# A nanobody against UPF0225 protein CWE24_11280, swap by swap

This site sets two kinds of chemistry side by side. A loop rich in glutamate and aspartate offers negative charge and exposed backbone, while the nearby helix and strands present aromatic and aliphatic side chains. A binder has to cover the oily surface without stranding polar groups, which give up their water when they are buried.

The target is UPF0225 protein CWE24_11280, possibly a single domain of it: MNKPVSKKCPCGGGKYAKCCEPFHTGTKLPRTPEELMRSRYSAYARGLTEYVRSSWHPSTLPEGLTLEDNPEWLQLQIIATGSHGNRGYVHFKAYFQVDDDIGVMEEQSHFVREQGRWYYLEGEVVDA

The starting binder is a nanobody (VHH): EVQLVESGGGLVQAGGSLRLSCVASGIIRLGDRLAWYRQPPGNERDWVATIRAFEKSYADSVKGRFTVSRDNAKNTLYLQMNSLEPEDTATYYCWDDRNKIWGQGTLVTVSS

Here is the predicted structure of the unmutated complex.
């Protein structure tokens, strides 16, 4: 069940209905690693676990994935993106709130394209 | 160098609960992948649960009964085990995927 939601897209790209919602409903597919990453961030923020799973490459998808401890996601900051052939990356900071504390997750996520579709493959921690 | 030490194992009757702890000697970061594995007597080490940031995953055999969690301020990983069954009898290990290290293990015996 979705929580009551803001009309703003969590990823910062404007109104949800015109930003990430088409990806979440399957009306559009992400065309770049950045589009996929933004759509996955928004899915985490809205608790859309099935989108997180379906956009994850099968070879690395964790068995039994849950988002039960999902924090309040505050802001996504894209630092860099790139692609080379059927591989891509997004380097980002994601800010979150747990209780009264604000934290940051900095990650370089890696993506692969198979049969015209981008998938999240894995992420690596960027040292703070 | 990170070192991992499990505790909380013991003898418990079927239907009971136990909470395992895994304390790290070094800093555990939010993005680190940490996991619990278990090795039943005479068998291979099987994956149980993983936590990374706010993502959790569970083996089918424990889903709904076990909960993985962490307390980063204490550099501690937890496994809450409820509705224990004799088949859960094993030595439980924690695993740090970044450093590729295992803990020493803690024995859990579930009696019928």
């Amino acid at each position: 069940m979705n929580k009551p939601v803001s009309k703003k897209c969590p990823c910062g790209g404007g109104k949800y209905a015109k930003c990430c919602e088409p990806f979440h409903t399957g009306t559009k597919l992400p065309r770049t690693p950045e589009e996929l990453m933004r759509s996955r961030y928004s899915a985490y923020a809205r608790g859309l676990t099935e989108y997180v799973r379906s956009s994850w490459h099968p070879s690395t998808l964790p068995e039994g994935l849950t988002l039960e401890d999902n924090p309040e996601w505050l802001q996504l900051q894209i630092i860099a993106t790139g692609s080379h052939g059927n591989r891509g990356y997004v380097h980002f900071k994601a800010y979150f709130q747990v209780d009264d504390d604000i934290g940051v997750m900095e990650e370089q996520s890696h993506f692969v394209r198979e049969q015209g579709r981008w998938y999240y493959l894995e992420g690596e921690v960027v040292d703070a | 160098e990170v070192q991992l030490v499990e505790s909380g194992g013991g003898l418990v009757q079927a239907g009971g609960s136990l909470r395992l702890s895994c304390v790290a000697s070094g800093i555990i970061r939010l993005g680190d992948r940490l996991a619990w594995y278990r090795q039943p007597p005479g068998n291979e080490r099987d994956w149980v649960a993983t936590i990374r940031a706010f993502e959790k995953s569970y083996a089918d055999s424990v889903k709904g009964r076990f909960t993985v969690s962490r307390d980063n301020a204490k550099n501690t990983l937890y496994l809450q085990m409820n509705s224990l069954e004799p088949e859960d009898t094993a030595t439980y290990y924690c695993w740090d995927d970044r450093n590729k290290i295992w803990g020493q293990g803690t024995l859990v015996t579930v009696s019928s």

Residues are numbered sequentially along each chain, with no antibody numbering scheme. All structures are computed, and each change in binding reflects how a structure prediction model rates that variant's interface, with nothing measured.

In the starting model, the binder's CDR2 makes most of the contacts. Its F54 and E55 lie against hydrophobic target residues, its K56, S57 and Y58 follow the acidic loop, and its R52 pairs with target E107. From CDR1, L30 touches target F96 and R29 pairs with target D127. Each mutant is built on the current lead and compared with it, beginning with this design.

## K to T at position 56

With K to T at position 56 in CDR2, predicted affinity falls sharply. The binder's lysine lies along target E68 and D69 and forms salt bridges with both, while its backbone hydrogen bonds to that of target T66. The mutant has no reliable docked structure. Threonine is short and neutral, so a likely cause is the loss of a positive charge that can reach the acidic loop. K56 stays.

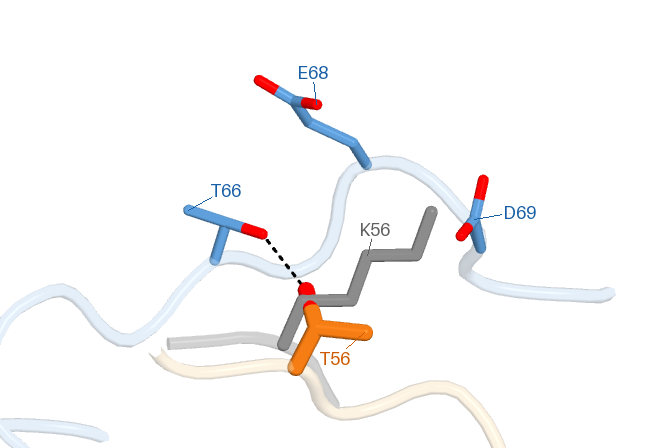
K to T at binder position 56 beside target T66, E68 and D69, with the old side chain gray, the new one orange and the target's residues blue. Only one of the repeated predictions is pictured each time, with dashes for its possible hydrogen bonds; some don't hold up in repeat predictions, and the text doesn't count them.

## R to N at position 98

Swapping R to N at position 98 in CDR3 leaves predicted affinity about level. Neither side chain keeps a steady contact with the target. Elsewhere, binder S57 leaves target P62 and binder Y58 loses its backbone hydrogen bond to target E63, at no evident cost. The swap is not kept.

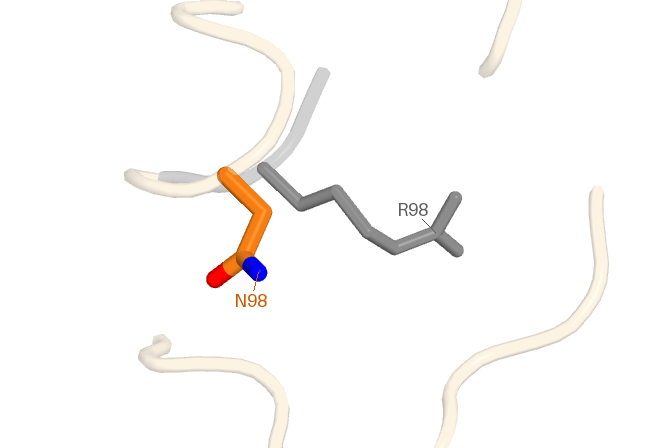
R to N at binder position 98, with no target residue near enough to be drawn.

## R to P at position 29 and S to G at position 57

Predicted affinity falls when R to P at position 29 is combined with S to G at position 57. In the current lead, binder R29 makes a salt bridge with target D127 and binder S57 rests on target P62. The model cannot place the mutant with confidence. Proline removes a charge and constrains CDR1, while glycine removes a side chain and loosens CDR2. Either could be responsible, and both are dropped.

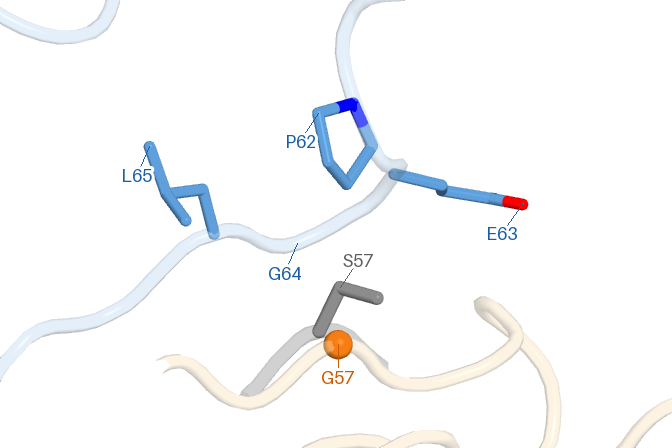
S to G at binder position 57, near target P62, E63, G64 and L65.

## F to Y at position 54

F to Y at position 54 in CDR2 lowers predicted affinity. The binder's phenylalanine sits against target D69, P71, W73, F96 and V98, a mostly nonpolar set, and the tyrosine mutant's placement is uncertain. The only addition is a hydroxyl, which may lack either room or a hydrogen bonding partner here. The current lead is unchanged.

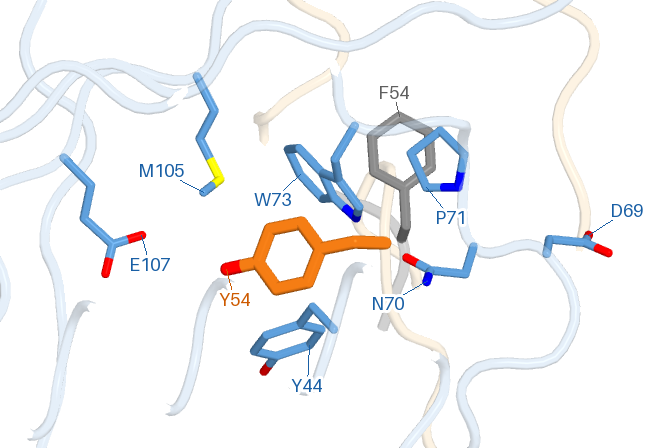
F to Y at binder position 54, among target residues including Y44, D69, P71 and W73.

## E to V at position 55

For E to V at position 55 in CDR2, predicted affinity falls. The binder's glutamate hydrogen bonds to target Y44 and lies against target Y44, W56 and L65. With valine, no dependable complex emerges. The neighbors are largely hydrophobic, but a short branched side chain probably cannot span them, and it has no way to make the hydrogen bond. Valine is set aside.

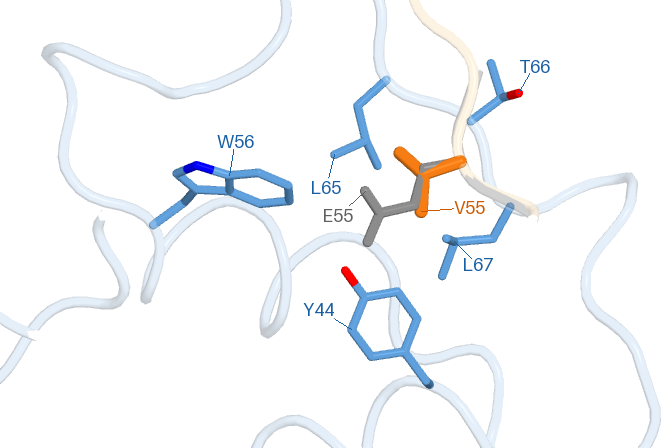
E to V at binder position 55, facing target Y44, W56 and L65.

## F to I at position 54

The mutant with F to I at position 54 also falls in predicted affinity. The binder ring that meets target P71, W73 and F96 is gone, and the model does not settle on a binding arrangement. Isoleucine is nonpolar but smaller and branched. Taken with the tyrosine result, this suggests that the position suits a flat ring without a polar tip. F54 remains.

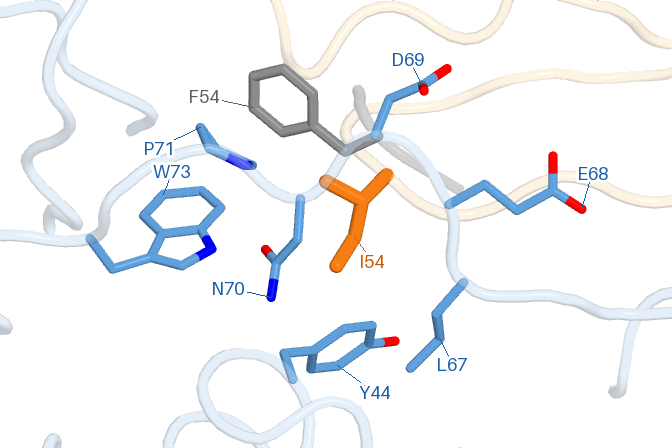
F to I at binder position 54, with target Y44, D69, P71 and W73 among the neighbors.

## G to Y at position 31

Changing G to Y at position 31 in CDR1 brings predicted affinity down. The binder's glycine only grazes target V125, and the mutant cannot be docked convincingly. The contacts do not explain the loss. A large ring may crowd the interface, or the loop may need a backbone shape that glycine adopts easily. The glycine is retained.

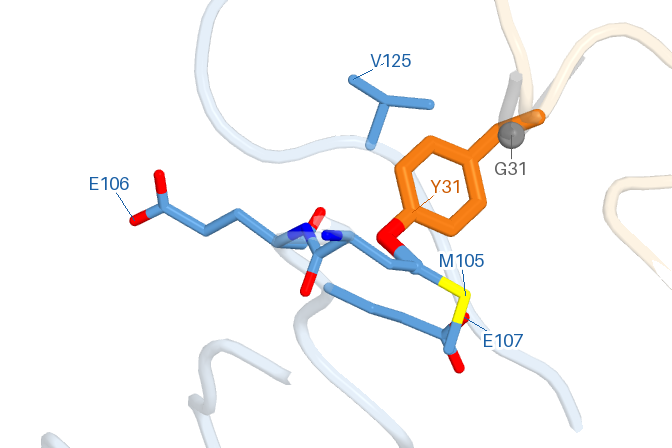
G to Y at binder position 31, near target M105, E107 and V125.

## E to L at position 55 and K to R at position 56

E to L at position 55 together with K to R at position 56 produces a large fall in predicted affinity. Leucine cannot reproduce the hydrogen bond from binder E55 to target Y44. Arginine keeps the charge that binder K56 offers to target E68 and D69, but spreads it over a broader, flat group. The mutant has no trustworthy placement and neither swap is tested alone, so the cause stays open. Neither goes forward.

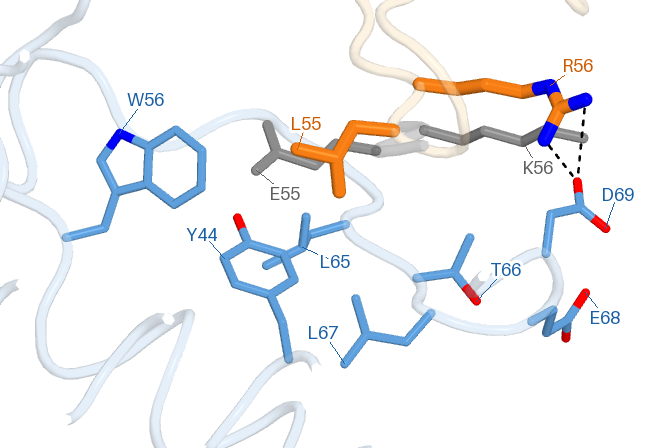
E to L at binder position 55 and K to R at position 56, near target Y44, W56, L65, E68 and D69.

## E to W at position 55

Predicted affinity falls with E to W at position 55. The glutamate's contacts with target Y44, W56 and L65 give way to an interface the model is unsure of. Tryptophan has ample nonpolar surface, but its fused rings may be too wide for the space. The swap is discarded.

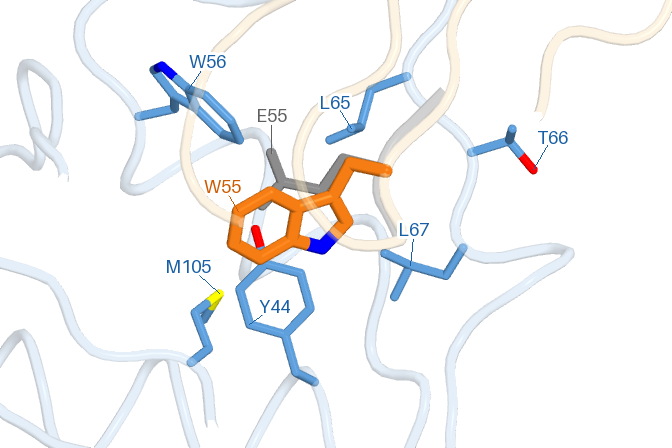
E to W at binder position 55, beside target Y44, W56 and L65.

## L to A at position 30 and A to I at position 53

With L to A at position 30 and A to I at position 53, predicted affinity rises. Binder position 30 still touches target F96 with its smaller side chain. At binder position 53, alanine only brushes target M105, whereas isoleucine packs against target F96. Binder F54 shifts as well, leaving target F96 and V98 for Y44 and M105, and binder K63 comes against target G64.

One reading is that bulk moves from CDR1 to CDR2, where it covers the hydrophobic patch better and lets the phenylalanine resettle. The swaps arrive together, so neither can take the credit alone. Both are carried forward in the current lead.

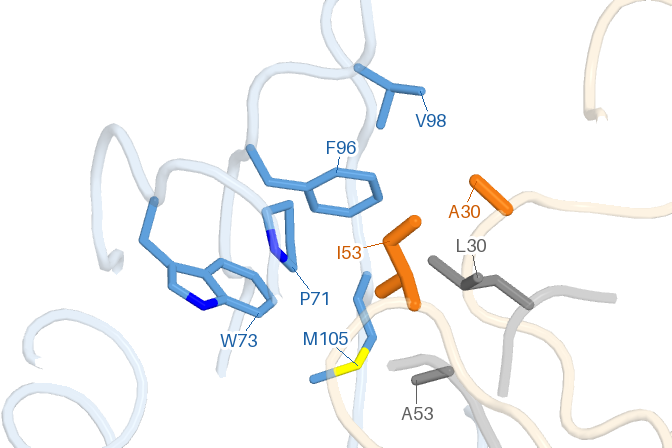
L to A at binder position 30 and A to I at position 53, near target P71, W73, F96, V98 and M105.

## E to Y at position 55

On this background, E to Y at position 55 raises predicted affinity. Tyrosine gives up the glutamate's hydrogen bond and packing with target Y44, keeps target W56 and L65, and reaches target P62, which binder S57 releases. Binder I53 gains target W73 and M105, and binder F54 gains target F92.

An aromatic ring suits proline, tryptophan and leucine neighbors, and the swap also removes a negative charge near an acidic loop. Valine and tryptophan remove that charge too and fare worse, so shape probably matters, although they are tested on the starting background. This mutant becomes the current lead.

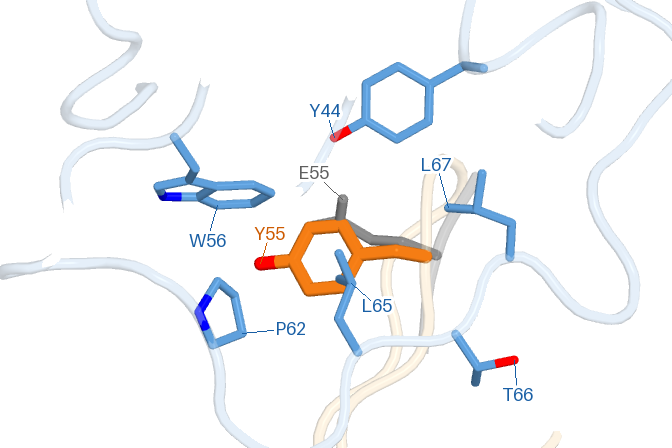
E to Y at binder position 55, near target Y44, W56, P62 and L65.

## R to N at position 98, alongside Y55

In the updated design, R to N at position 98 makes no appreciable difference to predicted affinity. The binder's arginine now skims target V125 and D127, and asparagine skims only V125, a residue that binder R29 also comes to rest on. As before, position 98 appears peripheral. The current lead keeps R98.

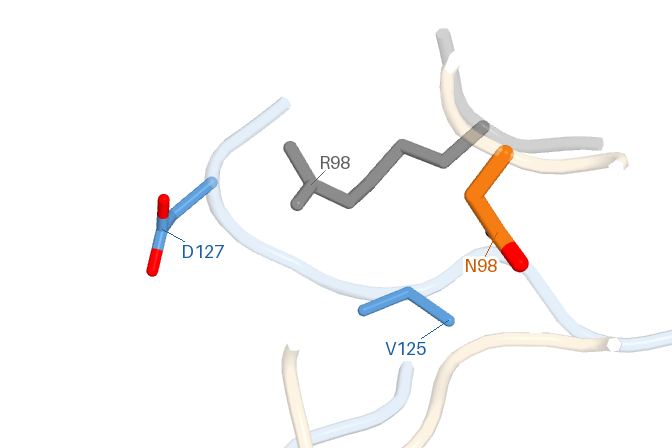
R to N at binder position 98, near target V125 and D127.

## S to N at position 57

S to N at position 57 sends predicted affinity steeply down. In the current lead, the binder's serine hydrogen bonds to the backbone of target E63. With asparagine, the complex is no longer confidently modelled. An amide can also hydrogen bond, but it is longer and bulkier, and may push apart two stretches of backbone that run close together. Serine stays.

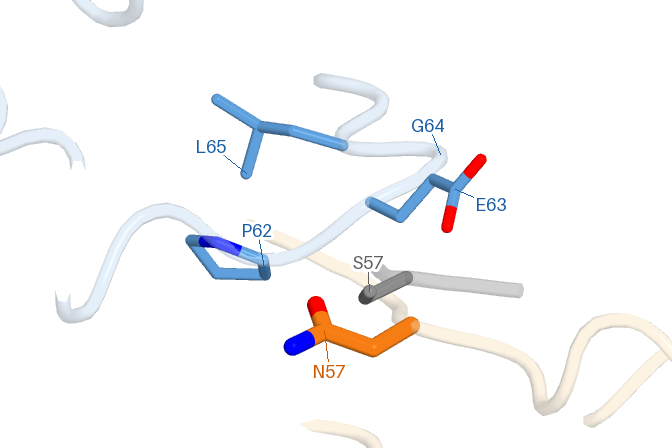
S to N at binder position 57, beside target P62, E63, G64 and L65.

## Y to W at position 55 and S to T at position 57

Pairing Y to W at position 55 with S to T at position 57 causes a large fall in predicted affinity. Binder Y55 normally sits against target W56, P62 and L65, and binder S57 bonds to the backbone of target E63. The mutant's position on the target is unresolved. Both swaps add bulk, and other mutants give reason to suspect each site, so the blame cannot be divided. Both are left behind.

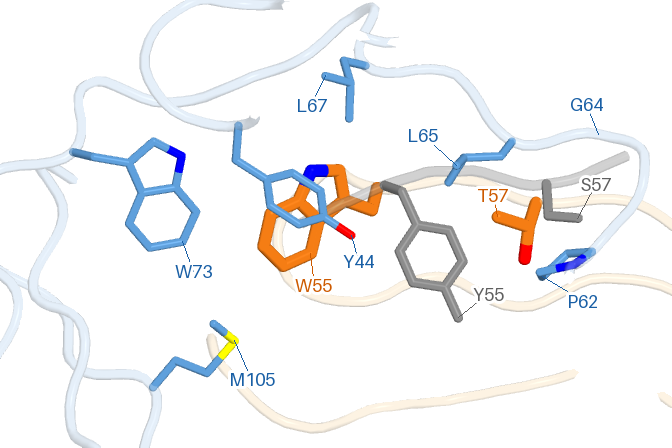
Y to W at binder position 55 and S to T at position 57, near target Y44, P62, G64 and L65.

## Y to W at position 58

Predicted affinity falls for Y to W at position 58 in CDR2. The binder's tyrosine makes backbone hydrogen bonds with target E63 and G64 and leans on T66. Tryptophan keeps the G64 bond and packs against target G64, L65 and T66, but loses the E63 bond.

The effects spread. Binder W47 and K63 leave target E63 and G64 respectively, and binder Y55 trades target P62 for Y44. Binder S57 regains target P62, and binder R33 bonds to the backbone of target G123. The larger ring seems to shift the fit along the loop, and the new contacts do not compensate. Y58 is retained.

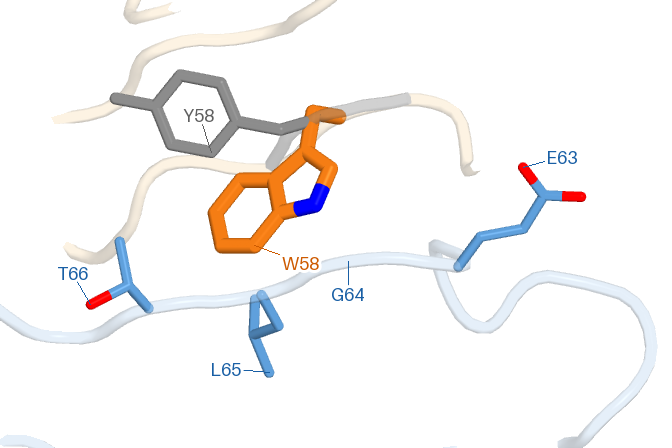
Y to W at binder position 58, along target E63, G64, L65 and T66.

## R to H at position 52

R to H at position 52 in CDR2 lifts predicted affinity. The arginine's salt bridge with target E107 disappears, and histidine makes only glancing contact with target M105 and E107. Binder F54 gains target Y41, while binder Y58 loses its packing with target T66.

The contacts explain this only in part. A salt bridge can return little once the cost of shedding water is paid, and a more compact residue may let the nearby phenylalanine seat better. H52 joins the current lead.

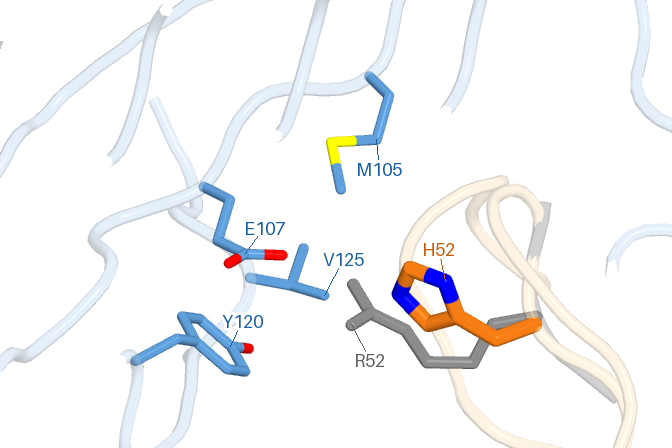
R to H at binder position 52, near target M105, E107, Y120 and V125.

## A to N at position 59

Predicted affinity holds roughly steady with A to N at position 59 in CDR2. Both side chains lie at the fringe of target E63, and no other contact changes. The amide apparently finds neither a partner nor an obstacle. The current lead keeps alanine.

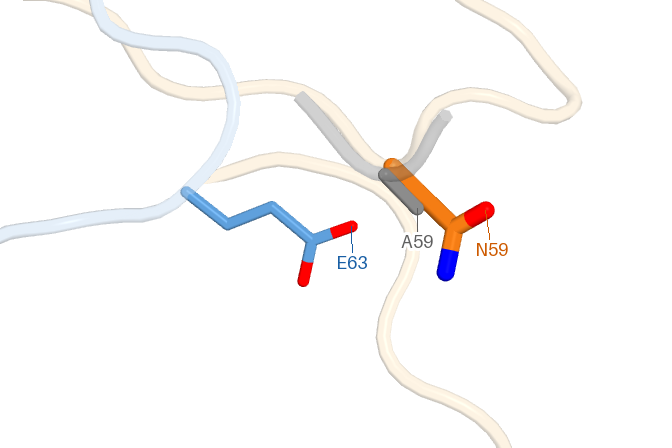
A to N at binder position 59, next to target E63.

## I to R at position 53

For I to R at position 53, predicted affinity falls heavily. Arginine touches the same target residues as isoleucine, namely P71, W73, F96 and M105, and binder H52 gains packing with M105. The likely problem is chemical: a charged group now lies in a nonpolar patch with no acidic partner. The same neighbors can therefore make a much poorer interface. I53 stays.

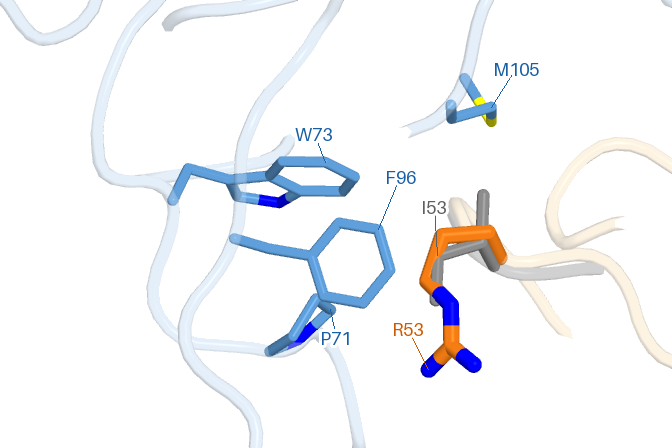
I to R at binder position 53, against target P71, W73, F96 and M105.

## Y to M at position 55

Y to M at position 55 brings a steep fall in predicted affinity. The binder's ring no longer lies against target W56, P62 and L65, and the model finds no firm placement for the mutant. Methionine is hydrophobic but narrow and flexible. With the valine and tryptophan results, this suggests a need for tyrosine's particular shape and perhaps its hydroxyl. The swap is not adopted.

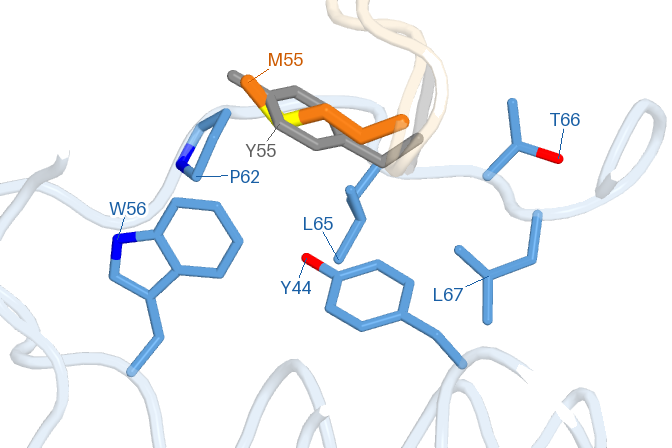
Y to M at binder position 55, near target Y44, W56, P62 and L65.

## The resulting design

The best design overall carries L to A at position 30, R to H at position 52, A to I at position 53 and E to Y at position 55. Its predicted affinity is far above that of the start, and its interface is modelled with confidence.

Its sequence is: EVQLVESGGGLVQAGGSLRLSCVASGIIRAGDRLAWYRQPPGNERDWVATIHIFYKSYADSVKGRFTVSRDNAKNTLYLQMNSLEPEDTATYYCWDDRNKIWGQGTLVTVSS

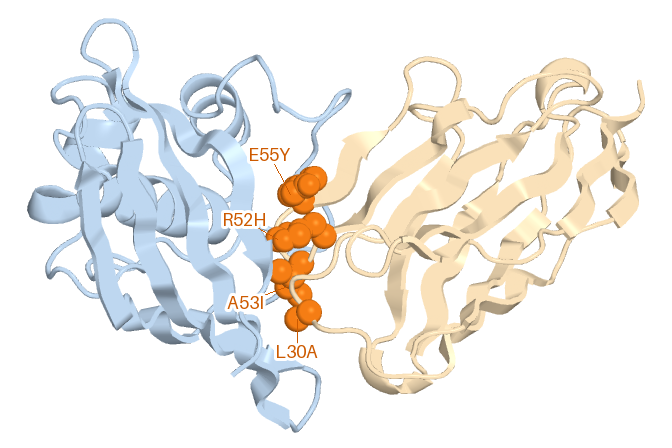
The whole final complex, with the target pale blue, the binder pale orange and the side chains that differ from the start as orange spheres.

## What this target wants from a binder

The predictions favor an interface carried by binder positions 53 to 58 in CDR2, beginning with well-shaped hydrophobic side chains. Isoleucine at 53 covers target P71, W73, F96 and M105, and is modelled together with alanine at 30. Phenylalanine at 54 meets target Y41, Y44, W73, F92 and M105, and its backbone bonds to target N70. Tyrosine at 55 lies against target W56, P62 and L65.

Along the acidic loop, they favor lysine at binder position 56 to pair with target D69, a small serine at 57 and tyrosine at 58. The backbone at 56 bonds to target T66, and that at 58 to target E63 and G64. At the margins, histidine is preferred to arginine at 52 despite the lost salt bridge, and glycine to tyrosine at 31. Binder R29 pairs with target D127, though its contribution is never isolated. Positions 59 and 98 tolerate asparagine without gain.

The predictions argue against placing a charge at binder position 53, removing the charge at 56, or adding bulk at 57 or 58. They also argue against treating hydrophobic residues as interchangeable at 54 and 55, where even chemically similar replacements lower predicted affinity.